The starting design was a 125-residue nanobody that sat against a GyrI-like small molecule binding domain-containing protein from Bacillota, touching it through CDR2, the adjoining framework and a short stretch of CDR3.

Target: MYFRYHVNYDSPKTGQPVGLFVAVWHLVGKCLTEEETQEYWKNRKYFEEALPIPPFYSDGNTIGAVTWFKNNDKTSKLVNKLEFYFRMLKKYNVSVEVTETDSPGKIIYEDDYQVGVVASDIEK

Starting nanobody: QVQLQESGGGLVQAGGSLRLSCAASGRTSSIYQTGWFRQAPGKEREFVAAITGDGSVTKYVDSVKGRFTISRDNSKNTVYLEMNSLKPEDTAVYYCGAGLKKGRLSSPPKNYDYWGQGTQVTVSS

A model of the two together, with the target as the first chain:
């Protein structure tokens, strides 16, 4: 039902593997060439206009939420626009994995494209 | 037409390692994903791992994450499954499948269009 692209290292903020967009952001200013950095900003502008920005980012995501894509036609079209992100991570030897689940965690935010979940805090 | 041939199966003790190979021939440029599946006696064929044709994205079933690694060598049209920390429950016939449709990596076997003959993996305790 839900899917997420991520890398093999964790975010200290969420305790979960870092997501696709943040993983490429980590390459900006460190690995990307000038041309790749220009392409990064074009793609970032596209997704800032194409996806709603969950409200938990306004305070720097202090709740530690993670987003998962819904599996629908809108998101299938967006996945086709992710080529730049996959290409940069592959070029710079960062492995990307896709995970699917029906149970991504406790949903605290939802729009037509995605859900925001708390890091499936196991009831401890 | 796509032909797939698995190799690398065998008998190994628990905790051991094996590397499976899936060599593709024919119209290999039409392959958008390659997946590894396994079938234990009396069970349905289940998803293990998949990789995109360009090698950029992988997918694993939860029970093998951290132990198995899927990779590809585009120069040889070959996909590998490196299996470490093998357990008796990993015992199965392992199949590779090729999917020709664009899209996200798929777990269901019905989304794979061509299959190899399978290679036996047996993990003894």
């Amino acid at each position: 039902m839900y899917f997420r692209y991520h890398v093999n290292y964790d975010s200290p903020k969420t305790g979960q593997p870092v997501g696709l967009f943040v993983a490429v952001w980590h390459l900006v200013g460190k690995c990307l060439t000038e041309e790749e950095t220009q392409e990064y900003w074009k793609n970032r502008k596209y997704f800032e206009e194409a996806l709603p920005i969950p409200p938990f980012y306004s305070d720097g995501n202090t709740i530690g939420a993670v987003t998962w894509f819904k599996n629908n036609d809108k998101t299938s079209k967006l996945v086709n626009k992710l080529e730049f992100y996959f290409r940069m991570l592959k070029k710079y030897n960062v492995s990307v994995e896709v995970t699917e689940t029906d149970s991504p965690g406790k949903i605290i935010y939802e729009d037509d494209y995605q859900v925001g979940v708390v890091a499936s805090d196991i009831e401890k | 037409q796509v032909q797939l041939q698995e190799s690398g199966g065998g008998l190994v003790q628990a905790g051991g390692s094996l590397r499976l190979s899936c060599a593709a021939s024919g119209r290999t440029s039409s392959i958008y994903q390659t997946g590894w599946f396994r079938q234990a006696p009396g069970k349905e064929r289940e998803f293990v791992a998949a990789i995109t044709g360009d090698g950029s994205v992988t997918k694993y079933v939860d029970s093998v994450k951290g132990r198995f690694t899927i990779s590809r060598d585009n120069s040889k049209n070959t996909v590998y499954l490196e299996m470490n920390s093998l357990k008796p429950e990993d015992t199965a016939v392992y199949y590779c499948g090729a999917g020709l449709k664009k899209g996200r990596l798929s777990s269901p076997p019905k989304n794979y269009d061509y299959w190899g003959q399978g290679t036996q993996v047996t993990v003894s305790s």

Residues are numbered sequentially along each chain, without an antibody numbering scheme. The binder's Thr58 formed backbone hydrogen bonds with Val96 and Val98 of a target strand, and Val57 lay in a hydrophobic patch beside it. The binder's Lys59, Lys65 and Arg104 made salt bridges to the strand's glutamates, while its Asp54 and Ser56 met Lys90 on a target helix. All structures and effects described here were computed, and none was confirmed by experiment.

The first variant carried R104L/L105V in CDR3. Arg104 had rested against the target's Phe3 and Tyr5, hydrogen-bonded to Asn71 and paired with Glu100, while Leu105 had leaned on the target's Val98. Predicted affinity decreased, and the starting design remained the running best. Leu104 kept only the Phe3 contact, Val105 hardly reached the target, and the binder's Val57 lost touch with the target's Val96. Thinner packing may have been responsible, though this variant alone could not separate the mutations.

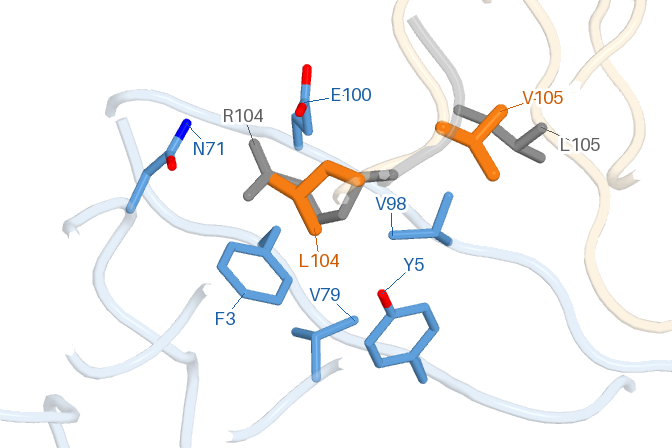
R104L/L105V near the target's Phe3, Tyr5, Val98 and Glu100, with old side chains in gray, new ones in orange and target residues in blue. Here and below, any dashes link polar atoms that lie close in one sampled model; a bond that most other predictions lack is treated as absent in the text.

V57F/R104H combined a histidine in place of that arginine with a change at Val57, which had nestled among the target's Tyr5, Phe86, Val96 and Val98. The variant was a far poorer predicted binder than the starting design. It could not be placed reliably on the target, so its contacts were unknown. One possibility was that phenylalanine overfilled the valine's space.

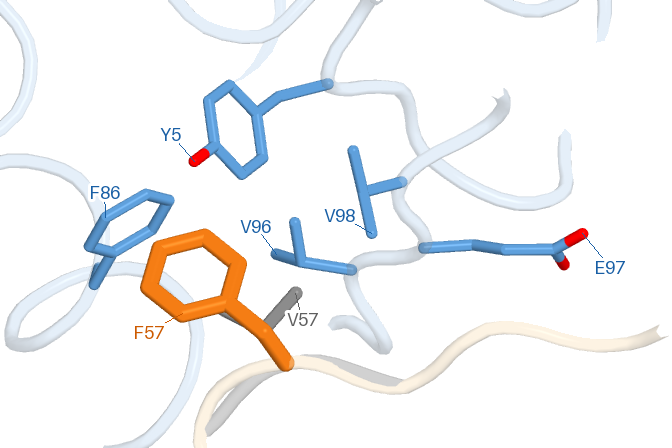
V57F laid onto the earlier design's pose, among the target's Tyr5, Phe86, Val96 and Val98.

R104L was then tried alone, replacing the side chain that had reached the target's Phe3, Tyr5, Asn71 and Glu100. Predicted affinity was essentially unchanged, and the mutation was not kept. Leucine touched only Phe3, which suggested that the arginine's polar bonds brought little net benefit, as often happens where water competes for them. It also pointed to L105V, alone or in combination, as the liability in the first variant.

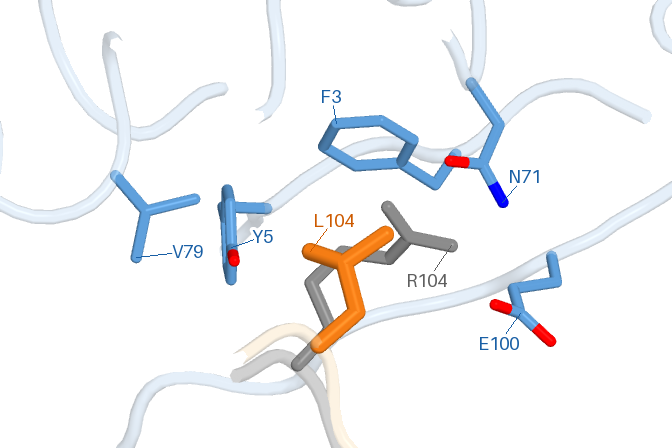
R104L beside the target's Phe3, Tyr5, Asn71 and Glu100.

V57F by itself put an aromatic ring where valine had met the target's Tyr5, Phe86, Val96 and Val98. It was predicted to diminish binding sharply. No dependable pose emerged, so this mutation was enough to do the damage without R104H. Because the neighboring backbone was bonded to the target strand, position 57 probably had little freedom to make room for a ring.

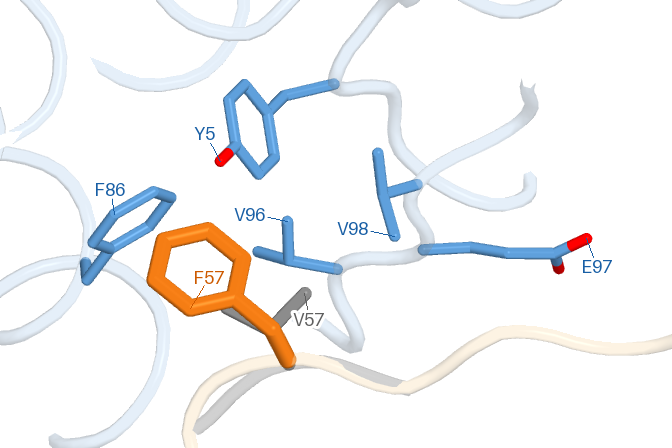
V57F alone, laid onto the earlier design's pose near the target's Tyr5, Phe86, Val96 and Val98.

In S56L/R104Y, leucine replaced the serine lying against the target's Lys90, and tyrosine replaced the arginine beside the target's Phe3 and Tyr5. The pair underperformed the starting design in silico by a wide margin. Its position on the target was uncertain. Either new side chain might have been hard to accommodate, but neither could be singled out.

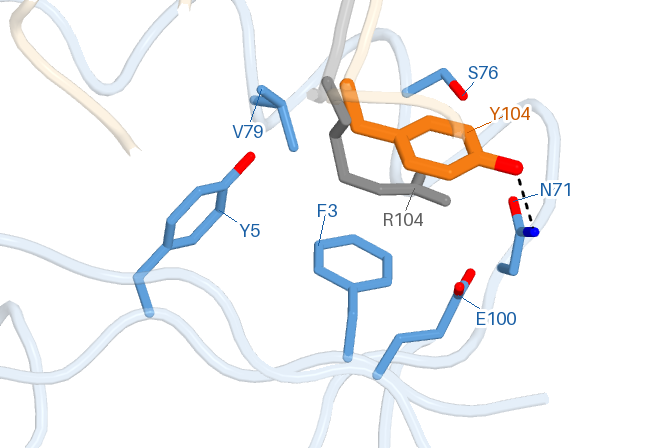
R104Y with the target's Phe3, Tyr5, Asn71, Val79 and Glu100.

T58I/K59G altered the segment running along the target strand. Besides its backbone pairing, Thr58 had made a side-chain hydrogen bond to the backbone of the target's Val96, and Lys59 had lain across the target's Val98 and formed a salt bridge with Glu100. This was a poorer predicted binder than the running best. Ile58 preserved the pairing but lacked the hydroxyl for the extra bond, and Gly59 only grazed Val98. The binder also lost Val57's contact with Val98 and Lys65's salt bridge to the target's Glu97. Its Asp54 gained a salt bridge to the target's Lys90, and its Tyr60 gained backbone bonds to the strand, but these apparently did not compensate.

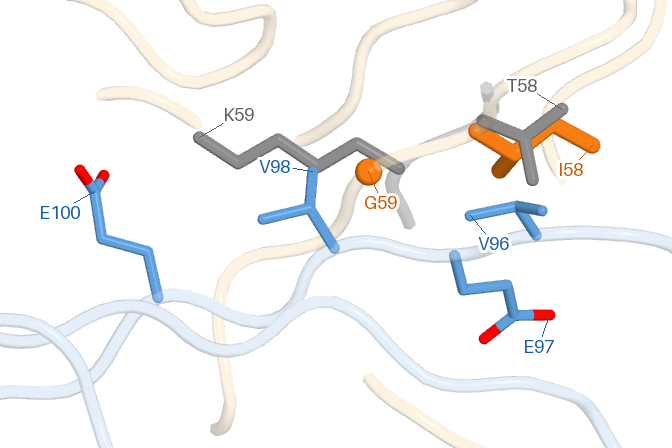
T58I/K59G along the target's Val96, Glu97, Val98 and Glu100.

R104I exchanged the arginine, with its contacts to the target's Phe3, Tyr5, Asn71 and Glu100, for isoleucine. Predicted affinity increased, and this variant became the running best. Ile104 rested on Phe3 alone, just as leucine had, so the contacts did not explain the difference between them. Isoleucine branches closer to the backbone, which may have steadied the loop or suited the surface more closely.

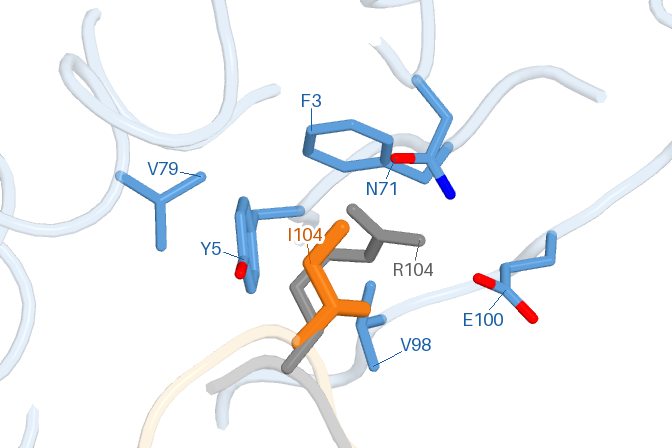
R104I near the target's Phe3, Tyr5, Asn71, Val79 and Glu100.

With Ile104 carried forward, G55N/L105F changed a glycine that had brushed the target's Lys90 and the leucine that had covered the target's Val98. Predicted affinity decreased steeply. No trustworthy bound arrangement was found. Asparagine might have disturbed the CDR2 turn, or phenylalanine might have crowded the strand.

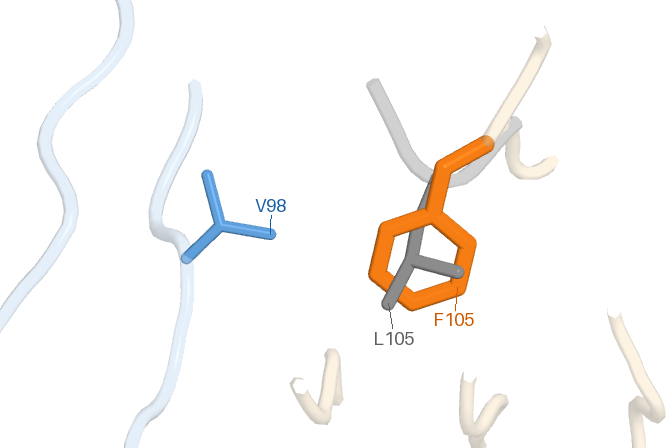
L105F beside the target's Val98.

Q33I/L100V involved binder residues in CDR1 and CDR3 that had made no steady contact with the target. The variant was a much poorer predicted binder than the running best. Neither new residue engaged the target, and the binder's Ser56 lost its contact with the target's Lys90. That small change hardly explained so large an effect, which may have arisen indirectly through the shape of the loops.

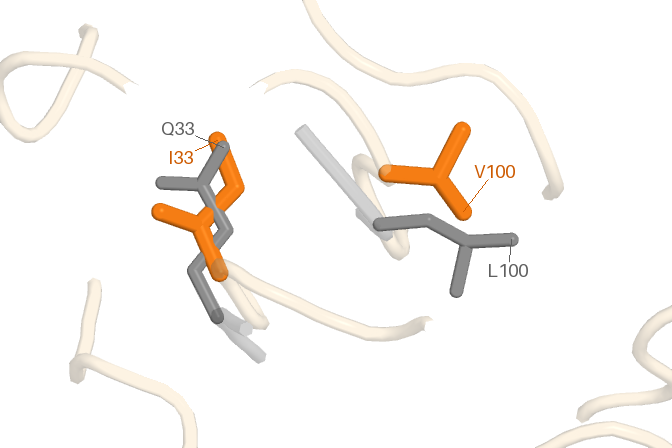
Q33I/L100V in the binder, with no target residue close enough to be drawn.

S107L placed leucine at a CDR3 position where serine had only skimmed the target's Glu100. It was predicted to diminish binding greatly. The complex was too uncertain to read contacts from, but a larger, nonpolar group beside a carboxylate could have displaced water while offering no hydrogen bond in return.

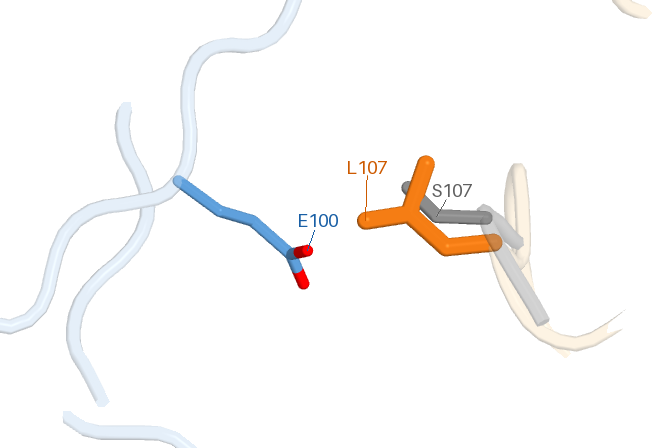
S107L laid onto the earlier design's pose, next to the target's Glu100.

S107E gave the same serine, at the fringe of the target's Glu100, an acidic replacement. This variant also underperformed heavily in silico. Glu107 sat close to Glu100, where the like charges probably repelled. Since uncharged leucine had fared badly too, the position may also have needed a small side chain.

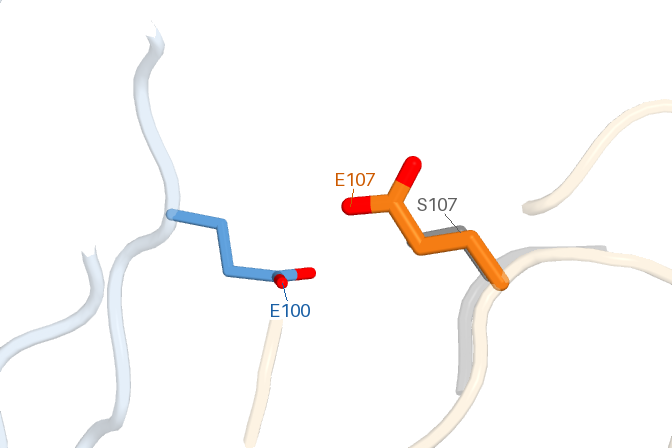
S107E beside the target's Glu100.

S56E introduced a glutamate where serine, in the running best, had touched the target's Phe86 and Lys90. Predicted affinity decreased markedly. No reliable pose supported a salt bridge to the lysine, however inviting one looked. A charge next to Phe86, with the target's Glu83 also nearby, may have cost more than it returned.

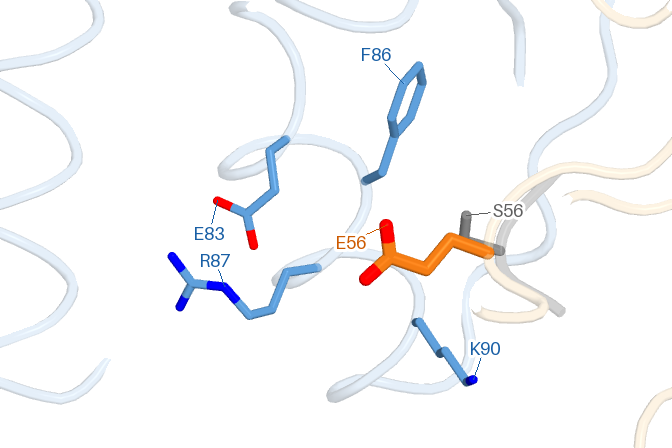
S56E with the target's Glu83, Phe86, Arg87 and Lys90.

I104T swapped the isoleucine on the target's Phe3 for threonine, which shares its branching but is smaller and carries a hydroxyl. The result was a far poorer predicted binder. Its placement was unresolved, but the comparison suggested that branching was insufficient without enough nonpolar surface to lay against the ring.

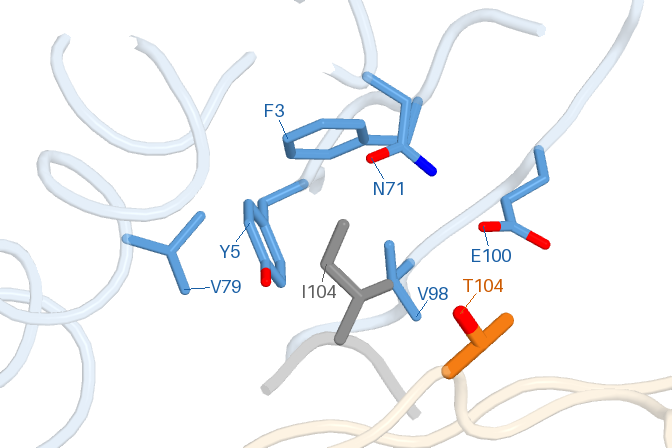
I104T laid onto the earlier design's pose, near the target's Phe3, Tyr5 and Val79.

S56G/L105D removed the side chain touching the target's Phe86 and Lys90 and put aspartate where leucine had met the target's Val98. Together the mutations were predicted to diminish binding severely. There was no credible pose to inspect. Aspartate would be a poor partner for a valine on an already acidic strand, and glycine could have loosened CDR2, so either might have contributed.

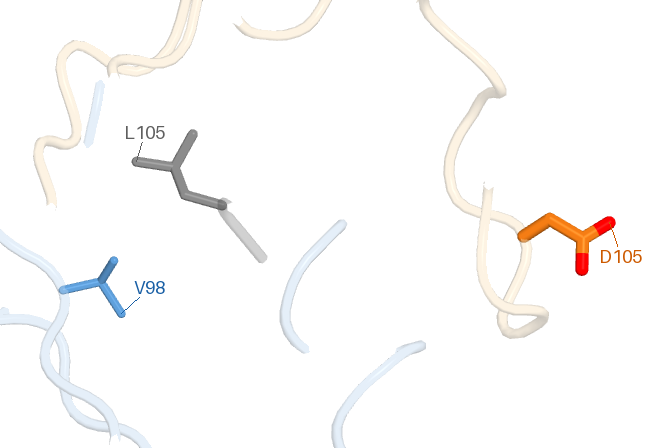
L105D laid onto the earlier design's pose, beside the target's Val98.

G55Y/S56Y put adjacent tyrosines into CDR2, where Gly55 had scarcely reached the target's Lys90 and Ser56 had contacted both that lysine and Phe86. The pair was predicted to boost binding, and it joined Ile104 in the new running best. Tyr55 lay along the target helix against Glu83, Phe86, Arg87 and Lys90, and hydrogen-bonded to Glu83, while Tyr56 leaned on Lys90. Tyrosine suits such a surface because its ring can cover the hydrocarbon stems of charged residues while its hydroxyl meets their polar ends. The contacts made Tyr55 a plausible contributor, but neither mutation was tested alone.

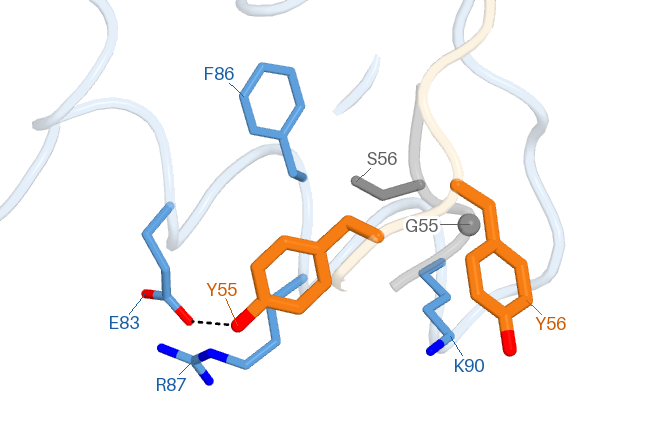
G55Y/S56Y with the old binder laid onto the new pose, against the target's Glu83, Phe86, Arg87 and Lys90.

On that background, V57M/I104M replaced the valine among the target's Tyr5, Phe86, Val96 and Val98, along with the isoleucine, which now touched the target's Val79 as well as Phe3. The variant fell far short of the running best in silico and had no well-defined pose. Methionine is hydrophobic but longer and more flexible than either residue, so shape probably mattered at one or both sites.

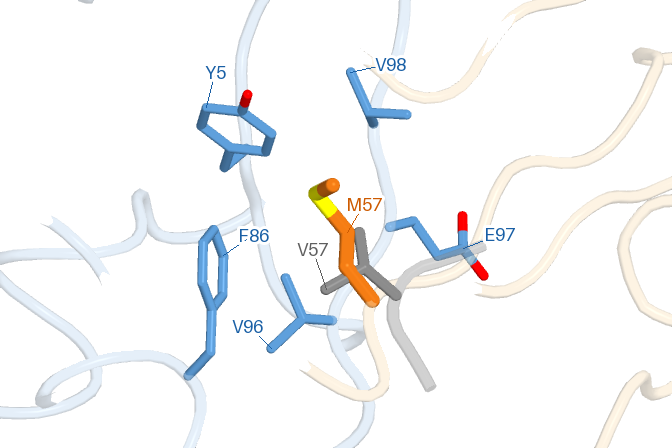
V57M among the target's Tyr5, Phe86, Val96 and Val98.

I104V trimmed a carbon from the side chain resting on the target's Phe3 and Val79. Predicted affinity held about level, and the running best kept its isoleucine. Valine preserved both contacts, suggesting that a compact, branched, nonpolar group was sufficient here.

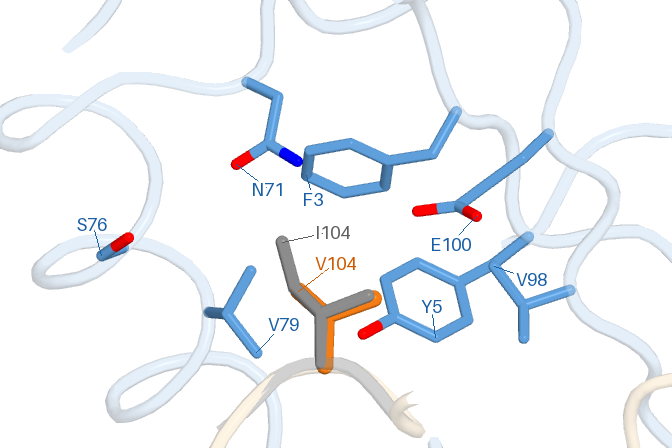
I104V near the target's Phe3, Tyr5 and Val79.

I104T/S107R put threonine at the contact with the target's Phe3 and Val79, and arginine where serine had lightly touched the target's Glu100. Predicted affinity decreased greatly, and neither mutation was kept. Without a reliable pose, there was no evidence that Arg107 paired with Glu100. Threonine had already been damaging in an earlier background and could have accounted for the loss, leaving the arginine's own effect unknown.

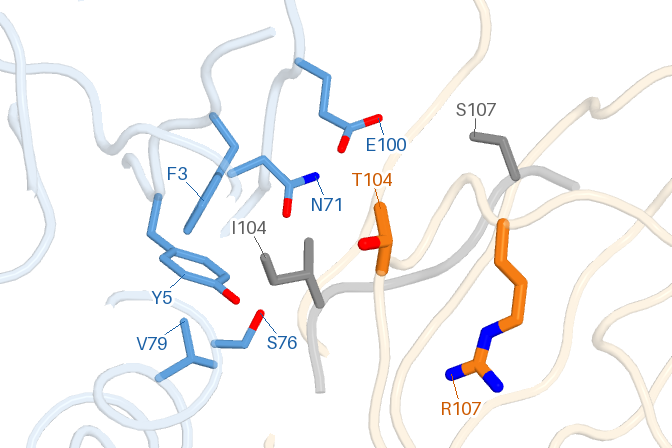
I104T/S107R laid onto the earlier design's pose, near the target's Phe3, Val79 and Glu100.

The best design overall carried G55Y/S56Y/R104I. It was a far better predicted binder than the starting nanobody, and its interface was modelled with confidence.

Final nanobody: QVQLQESGGGLVQAGGSLRLSCAASGRTSSIYQTGWFRQAPGKEREFVAAITGDYYVTKYVDSVKGRFTISRDNSKNTVYLEMNSLKPEDTAVYYCGAGLKKGILSSPPKNYDYWGQGTQVTVSS

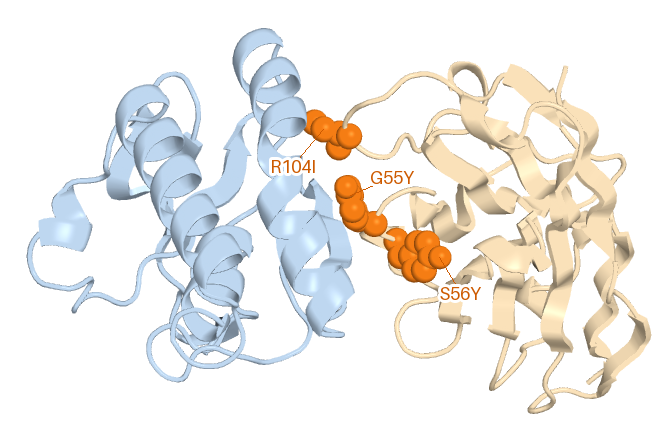
The whole final complex, with the target in pale blue, the binder in pale orange and the side chains of G55Y/S56Y/R104I as orange spheres.

For this target, the predictions favored a binder whose CDR2 paired with the strand at Val96 and Val98 and also covered the neighboring helix. On the binder, that meant a compact valine at 57 for the hydrophobic patch, Thr58 and Lys59 along the strand, and tyrosines together at 55 and 56 against the helix. The binder's Asp54, Tyr60 and Lys65 supplied further contacts, although they were never varied. In CDR3, the predictions favored isoleucine or valine at 104 against the target's Phe3 and Val79, with leucine retained at 105 over the target's Val98 and serine retained at 107.

They argued against an aromatic ring at binder position 57, threonine at 104, glutamate at 56, and leucine or glutamate at 107. Changes to the binder's Thr58 and Lys59, its Leu105, or its Gln33 and Leu100 were also disfavored, though only ever within double mutants. Adding a charge merely because the opposite charge lay nearby brought no predicted gain in the variants tried. Predicted affinity rose when the strand pairing was preserved and well-fitting aromatic or branched nonpolar side chains were placed around it.